# Reading a nanobody interface on a bacterial FMN reductase

The nanobody covers a patch of a bacterial NADPH-dependent FMN reductase where two strands lie beside a helix rich in acidic residues, with the target's C-terminal tail at the edge.

Target sequence: MLARPFDKSGRKLSVVAISGSPSPASTTAMLADYALGQLPARSFHVRHIRLRDIDAAALLGARPDEAGLAEAIDSIEAADGIIVATPIYKAAYSGLLKAFLDVLPQFGLAGKTVLQLATGGSLAHVLALDYALRPVLQSMGARHIVQSTFVAAGQMQRSDAGLVLEQEAATLLNEAILHFRHSVMLAPTATLLGHPRPVRQHAAE

Starting nanobody: QLQLVESGGGLVQAGGSMRLSCAASRNTFFSRMGWHRQAPGKQRELVAKILLRRITYADSVKGRFTISRDNTKNTVYLQMNSLKVEDTAVYYCAAYVSDEKRYYWGQGTQVTVSS

Structure prediction before any mutation:
């Protein structure tokens, strides 16, 4: 595969999705699962971290040595790509997501490709990702943040087979996922694309 | 459903070496993998575990046992050196899958260390 010339060991790429909804019945989490499902299993190791499952005292107290939080942080460090999925609360990404981002290293996204996904009640909040979340991700060293995708509650329905999206929303989301996938696959060879610093520490897995 | 299949057990003399393998039926890259053992009449105990770069050993095996993995084969290994009679046990491969909040276990492989 052309996109992995630097990984001579036959190592798959890795993608971690993090979802920041506190709700157990989260369409945000389902949207993250939808996005991960578009990544071919033969090319990608995938994991979905539901931030509501992390011990709240460890998260809010910034105790990164707590076992569950430490494992989540390690997964982010190991990932080539990150999918960030959040509900829009009060015109911004969730506080739960921010609490998790706050415990990551200063440049914990260095060298990584990021896809931002949001859910909410109204398309009036479509810019919340670009105005509120993107600067945070850039400050953490994200190499490439692909186009953000917002999916309104009225564009989604739950079914027995999973999340069903309105056609226009699905088209835009699938395009963003495709661009994310290709950017993750091309990152080792596209030396002039994305933020050049800080340099990513190589994943040992 | 994740299946774990151990291999490599058997009889070995004290001071000898043996390598156990555990093949997983699907992707375990983000799963915590490990080895546990149960000697006759004792509770099952952790021997070693690995998650990404984090490795933990029981004190009784530090310096003698090494856990490693091959992610392209979904396989985890336990290299056991300087074996002691006390290491005699059934060795079980385990995987903890965070999304399911569930452990999966292999059927176990017998390791017998003779004097």
């Amino acid at each position: 595969m052309l996109a992995r010339p630097f990984d001579k060991s036959g190592r798959k790429l890795s993608v971690v999705a993090i979802s920041g909804s506190p709700s157990p019945a989260s369409t945000t989490a389902m949207l993250a699962d939808y996005a991960l499902g578009q990544l071919p299993a033969r090319s990608f190791h995938v994991r979905h971290i539901r931030l509501r499952d992390i011990d709240a005292a460890a998260l809010l107290g910034a105790r990164p040595d707590e076992a569950g939080l430490a494992e989540a942080i390690d997964s982010i460090e190991a990932a080539d790509g990150i999918i960030v999925a959040t509900p829009i609360y009060k015109a911004a990404y969730s506080g739960l997501l921010k609490a998790f981002l706050d415990v990551l290293p200063q440049f914990g996204l260095a060298g990584k490709t990021v896809l931002q996904l949001a859910t909410g009640g109204s398309l009036a909040h479509v810019l919340a990702l670009d105005y509120a979340l993107r600067p945070v991700l850039q400050s953490m060293g994200a190499r490439h943040i692909v186009q953000s995708t917002f999916v309104a509650a009225g564009q989604m329905q739950r079914s027995d087979a999973g999340l069903v999206l309105e056609q226009e929303a699905a088209t835009l989301l699938n395009e963003a996922i495709l661009h994310f996938r290709h950017s993750v696959m091309l990152a080792p060879t596209a030396t002039l694309l994305g933020h050049p610093r800080p340099v990513r520490q190589h994943a040992a897995e | 459903q994740l299946q774990l299949v151990e291999s490599g057990g058997g009889l070995v003399q004290a001071g000898g070496s043996m390598r156990l393998s555990c093949a997983a039926s699907r992707n375990t890259f983000f799963s915590r993998m490990g080895w546990h053992r149960q000697a006759p009449g004792k509770q099952r105990e952790l021997v070693a575990k690995i998650l990404l770069r984090r490795i933990t050993y029981a004190d009784s095996v530090k310096g003698r046992f090494t856990i490693s993995r091959d992610n392209t084969k979904n396989t985890v290994y336990l290299q056991m050196n300087s074996l002691k009679v006390e290491d005699t046990a059934v060795y079980y491969c385990a995987a903890y899958v965070s999304d399911e909040k569930r452990y999966y276990w292999g059927q176990g492989t017998q390791v017998t260390v003779s004097s």

Every structure and outcome here reflects a computed view of the interface, not a laboratory measurement. Numbering is sequential along each chain rather than by an antibody scheme. All swaps are in the binder, and each trial is made on, and compared with, the best design so far: the incumbent.

## The loops over the strands and helix

Problem 1. Is N27W + R53Y predicted to leave binding intact?

Solution. No, predicted binding is severely impaired. In CDR1, N27 hydrogen-bonds to target H45, while R53 in CDR2 forms a salt bridge with target E77 and rests against A204. With two bulky aromatics in their place, the binder has no reliable pose. Either swap could be responsible.

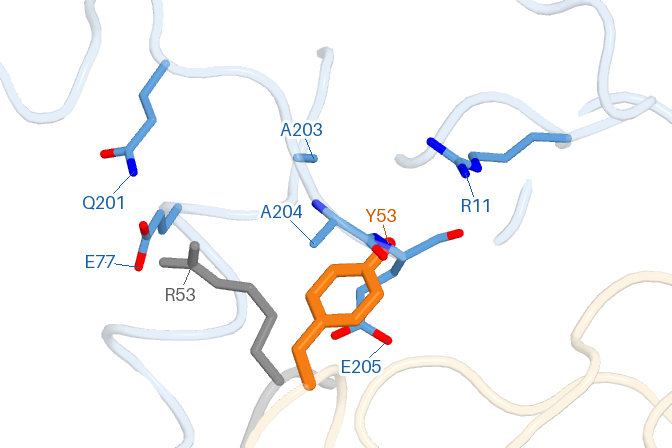
R53Y overlaid on the incumbent's pose near target E77 and A204, with the old side chain gray, the new one orange and target residues blue. Throughout, dashed lines are the polar contacts of just the one model drawn; the text counts only contacts that most of the models share.

Problem 2. Predict the consequence of D99E for target engagement.

Solution. Engagement is expected to stay about the same. D99 in CDR3 only grazes target H48. The longer glutamate reaches target R47 and forms a salt bridge, but this brings no clear advantage, so D99 stays.

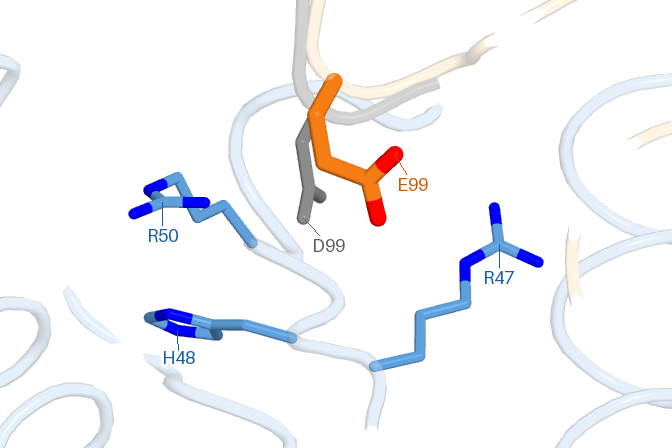
D99E beside target R47, H48 and R50.

Problem 3. Is L52K worth making?

Solution. Probably not; binding is predicted to fall sharply. L52 in CDR2 lies against D74, S75 and A78 of the target helix. Lysine leaves the complex uncertain despite the acids nearby, suggesting that this spot suits nonpolar packing better than a charge.

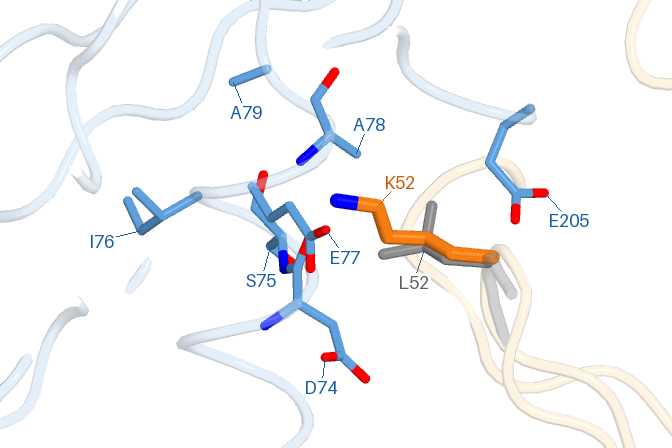
L52K overlaid on the incumbent's pose near target D74, S75 and A78.

Problem 4. Does N27I preserve predicted binding?

Solution. No, a large loss is predicted. Isoleucine's side chain cannot make the hydrogen bond from N27 to target H45, and no dependable pose emerges. That polar contact may help position CDR1.

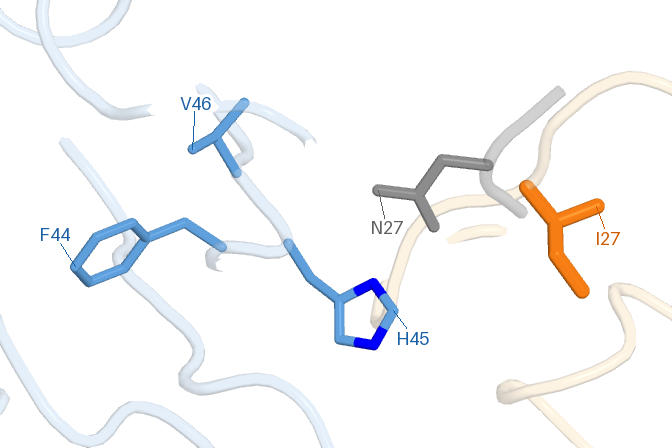
N27I overlaid on the incumbent's pose near target F44, H45 and V46.

Problem 5. Predict how R54F affects engagement.

Solution. Much weaker engagement is expected. R54 in CDR2 leans on target D74 and forms a salt bridge with it. Phenylalanine offers bulk without charge, which may explain why the binder's placement becomes uncertain.

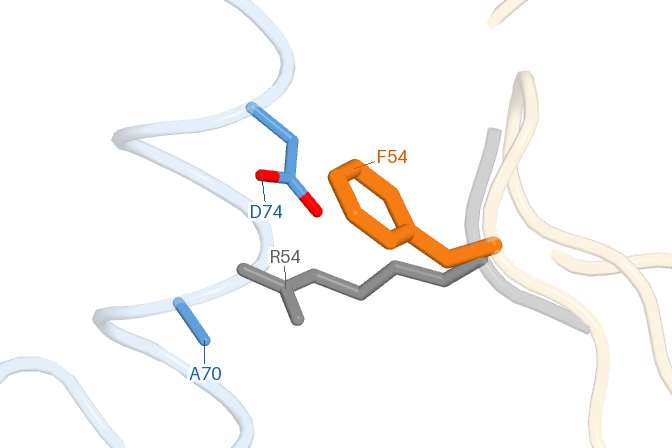
R54F overlaid on the incumbent's pose near target A70 and D74.

Problem 6. Would R53G be worthwhile?

Solution. Probably not; predicted binding drops steeply. Glycine has no side chain to reach target E77 or A204, and the variant lacks a trustworthy pose. Lost contacts or a more flexible CDR2 could account for this.

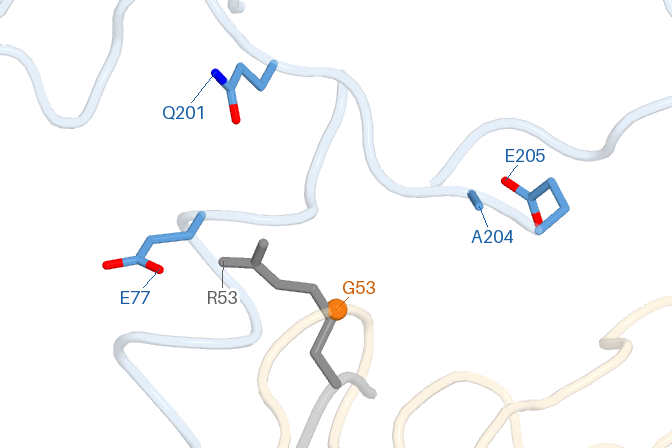
R53G near target E77, A204 and E205.

Problem 7. Is binding expected to survive D99Y?

Solution. No, predicted binding suffers badly. The faint contact between D99 and target H48 does not explain why the pose becomes unreliable. Since glutamate is tolerated, an acid may suit the neighborhood of target R47 and R50 better than a large ring.

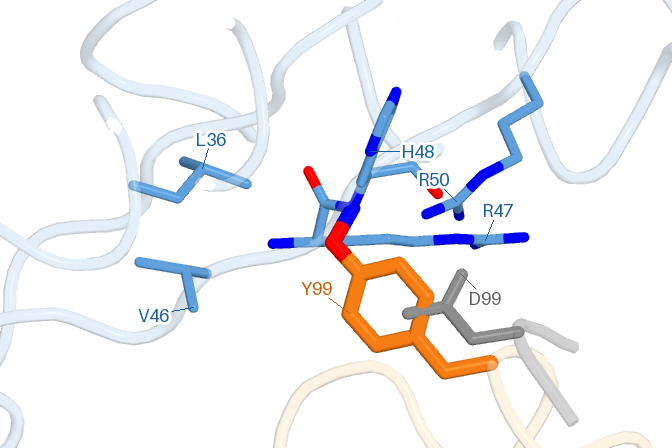
D99Y beside target R47, H48 and R50.

Problem 8. What should R32S + D99T do to engagement?

Solution. It is predicted to weaken greatly. Serine cannot replace the salt bridge from R32 in CDR1 to target E71, and threonine removes the charge at binder position 99. No firm pose results, and the two effects cannot be separated.

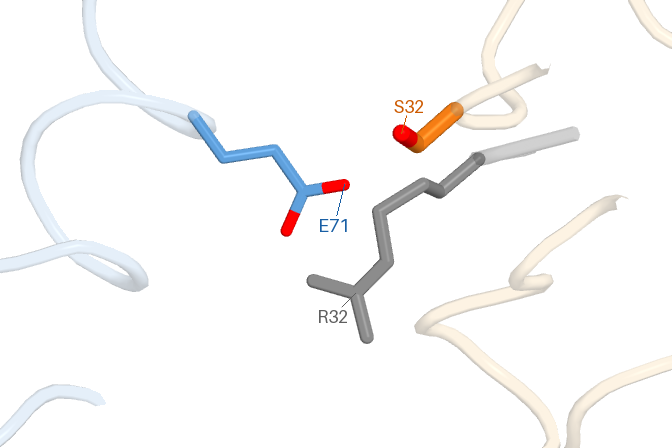
R32S beside target E71.

Problem 9. Is R54H worth adopting?

Solution. Probably not; binding is predicted to fall, though less than with phenylalanine. The pose is again uncertain. Shorter than arginine and mostly neutral, histidine is presumably a poor partner for target D74.

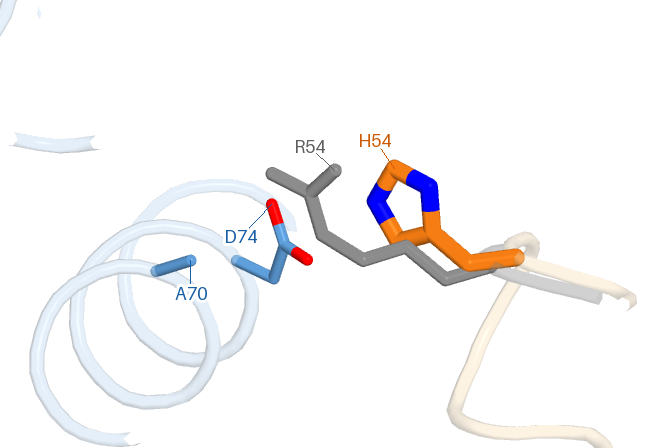
R54H near target A70 and D74.

Problem 10. Does L52N + D99Q leave modelled binding intact?

Solution. No, modelled binding is far weaker. A polar amide replaces the leucine lying on the target helix, another replaces the CDR3 acid, and the binder cannot be placed reliably. This fits earlier losses at both positions without isolating either.

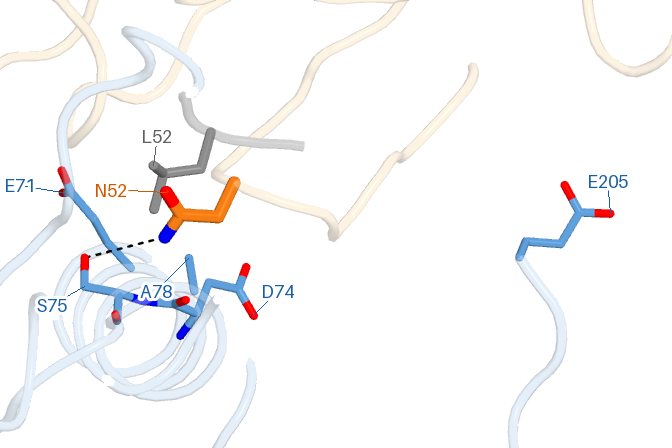
L52N near target D74, S75 and A78.

## The center of the patch and its borders

Problem 11. Predict the consequence of F29Y + L51H for engagement.

Solution. Stronger engagement is predicted, and the pair enters the incumbent. In CDR1, F29 touches target S14, H45 and E205, whereas Y29 keeps only H45. In CDR2, H51 sits against target E71 as leucine does. Added polarity may suit this polar surface, but the contacts do not explain the gain, and neither swap earns the credit alone.

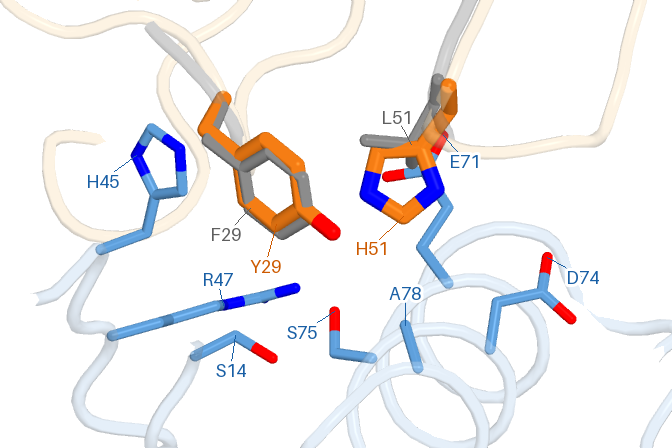
F29Y + L51H with target S14, H45 and E71.

Problem 12. Is L52F + R54S worth adding?

Solution. Probably not; a large fall in binding is predicted. Serine gives up the R54 salt bridge to target D74, and phenylalanine may crowd the leucine's place on the helix. With no credible pose, the cause remains open, although other replacements of R54 are harmful on their own.

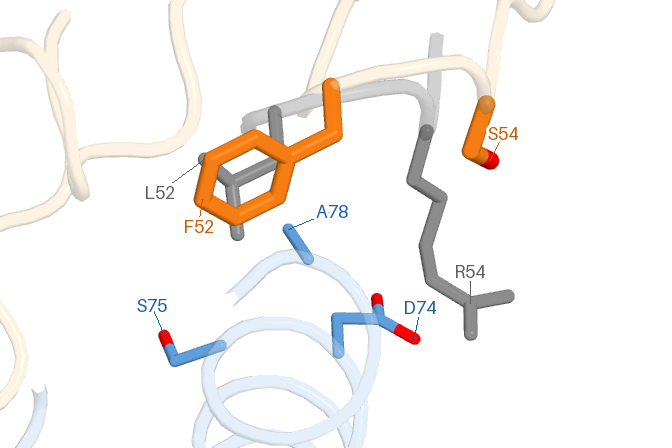
L52F + R54S near target D74, S75 and A78.

Problem 13. On this incumbent, does D99E leave predicted binding intact?

Solution. Yes, predicted binding is essentially untouched. D99 brushes target H48 and R50, and E99 adds only a glancing contact with R47, this time without a salt bridge. Either acid seems acceptable, and the incumbent keeps D99.

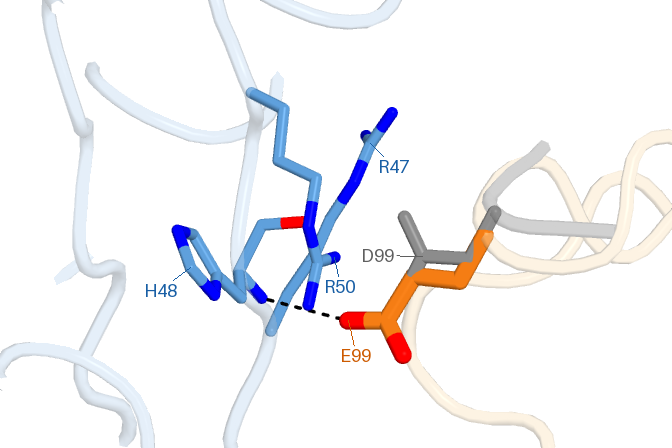
D99E with target R47, H48 and R50.

Problem 14. Predict the effect of S31V on engagement.

Solution. Engagement is expected to strengthen, and V31 is carried forward. Neither residue at this CDR1 position makes a lasting target contact, so contacts offer no explanation. Valine might steady the loop between the binder's F30 and R32.

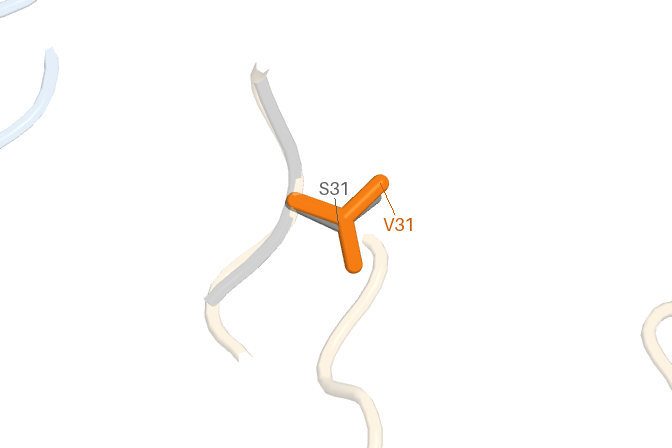
S31V, with no target residue close enough to be drawn.

Problem 15. Would F30L pay off?

Solution. Probably not; predicted binding falls heavily. F30 in CDR1 nestles among target S14, V16, H45, V46 and R47 on the strands and S75 on the helix. Leucine yields no convincing pose, suggesting that the ring's size and flat shape matter beyond its hydrophobicity.

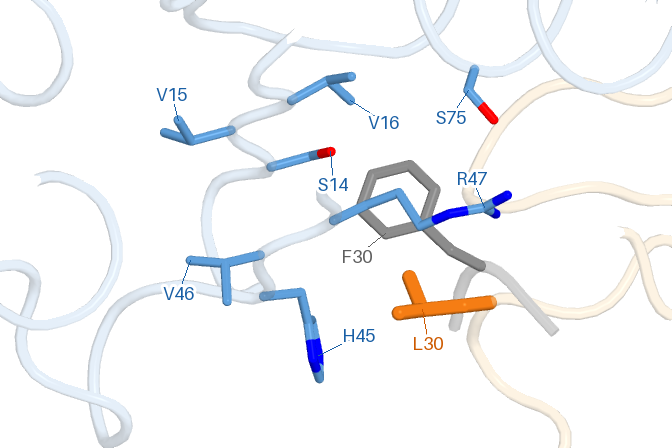
F30L among target S14, V16, H45, V46, R47 and S75.

## CDR2 along the helix and tail

Problem 16. Is H51R + D99Y predicted to preserve binding?

Solution. No, predicted binding is greatly impaired. R51 keeps the packing against target E71 and adds a salt bridge to it, plus hydrogen bonds to its backbone and to S75. However, it also lies near the like charge of target R47. Y99 rests on that same arginine, giving up the salt bridge that D99 now makes with target R50.

Elsewhere, binder Y29 gains contact with target S14 as F30 loses it, and binder S98 hydrogen-bonds to target E71 as R32 loses its bridge there. Binder L52 also leaves target S75. New bonds can thus come at the cost of old ones, but D99Y is harmful alone in trial 7, so R51's share is unknown.

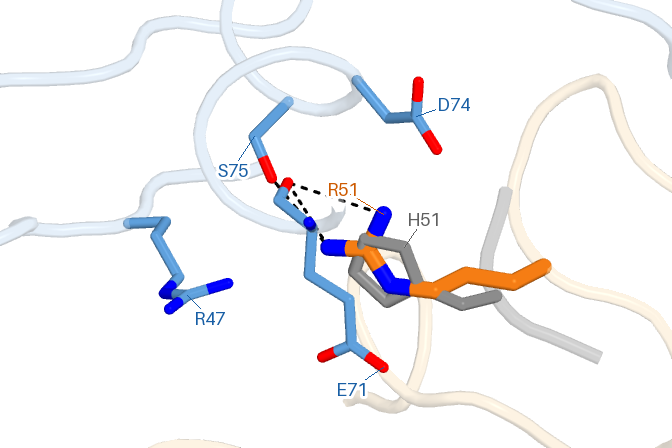
H51R near target R47, E71, D74 and S75.

Problem 17. Predict what Y29F + R53E does to engagement.

Solution. Far weaker engagement is predicted. F29 keeps target H45 and regains S14. R53, which now hydrogen-bonds to H202 in the target's tail, becomes a glutamate that only skims H202 and A203. Binder S98 gains a hydrogen bond to target E71 and binder D99 a salt bridge to target R47, while binder K101 loses its bridge to target D53. Reversing a charge near the acidic helix is a plausible cause, but the swaps are not separated.

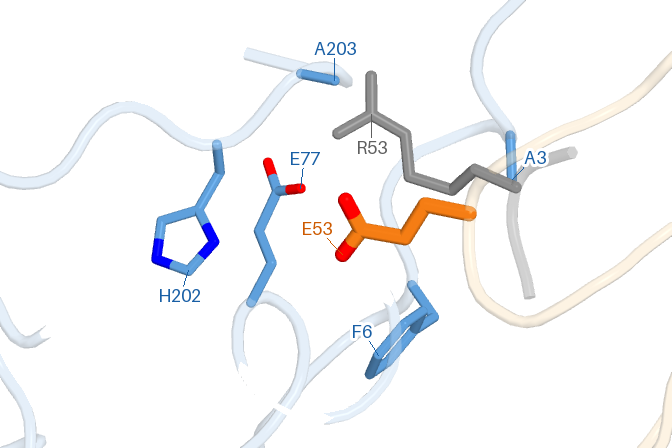
R53E near target E77, H202 and A203.

Problem 18. Is H51F worth making?

Solution. Probably, yes. A gain in binding is predicted, and F51 joins the incumbent. Where histidine touches only target E71, phenylalanine covers both E71 and D74, although binder L52 loses contact with target S75. The larger neutral ring probably lies more fully against the helix.

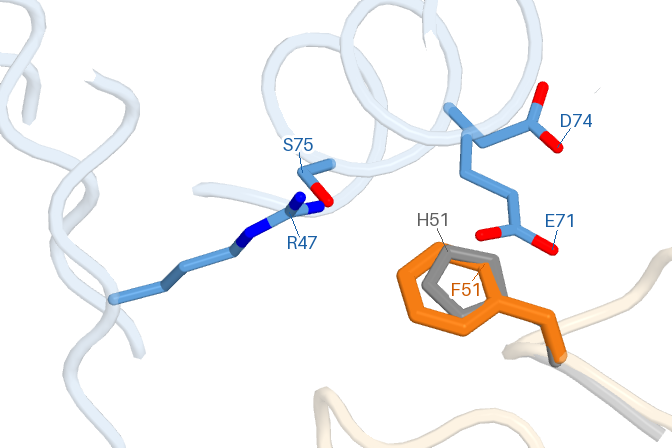
H51F near target R47, E71, D74 and S75.

## The whole interface

The best design carries F29Y + S31V + L51F relative to the start, and it is predicted to bind far better, with a confidently modelled interface.

Final nanobody: QLQLVESGGGLVQAGGSMRLSCAASRNTYFVRMGWHRQAPGKQRELVAKIFLRRITYADSVKGRFTISRDNTKNTVYLQMNSLKVEDTAVYYCAAYVSDEKRYYWGQGTQVTVSS

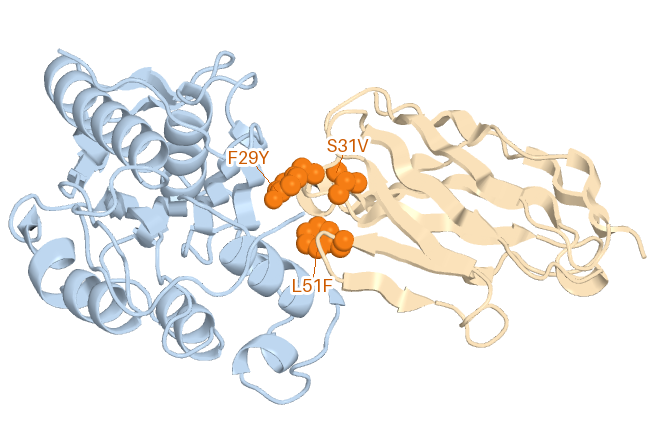
The final complex, with the target pale blue, the binder pale orange and the side chains that differ from the start as orange spheres.

On the target's strands, the predictions favor a binder with phenylalanine at 30, reaching across to the helix, and asparagine at 27, hydrogen-bonded to target H45. Valine is preferred to serine at 31 despite making no steady contact. Tyrosine at 29 also rests on target H45, though its support comes only from paired swaps.

On the helix, they favor a neutral aromatic ring at binder position 51, leucine at 52 and arginine at 54 to pair with target D74. Arginine at 53 is also worth keeping, although its partners vary and it has no steady one in the final model. At binder position 99, near target R47 and R50, either acid serves. The final model also has salt bridges from binder R32 and K101 to target E71 and D53, and hydrogen bonds from binder S98 and framework N71 to target R47 and the E205 backbone, respectively. None of these four binder positions is tested alone.

The predictions argue against shrinking F30, making N27 hydrophobic, putting a positive charge at 52, removing the arginines at 53 and 54, or trading the acid at 99 for a bulky ring.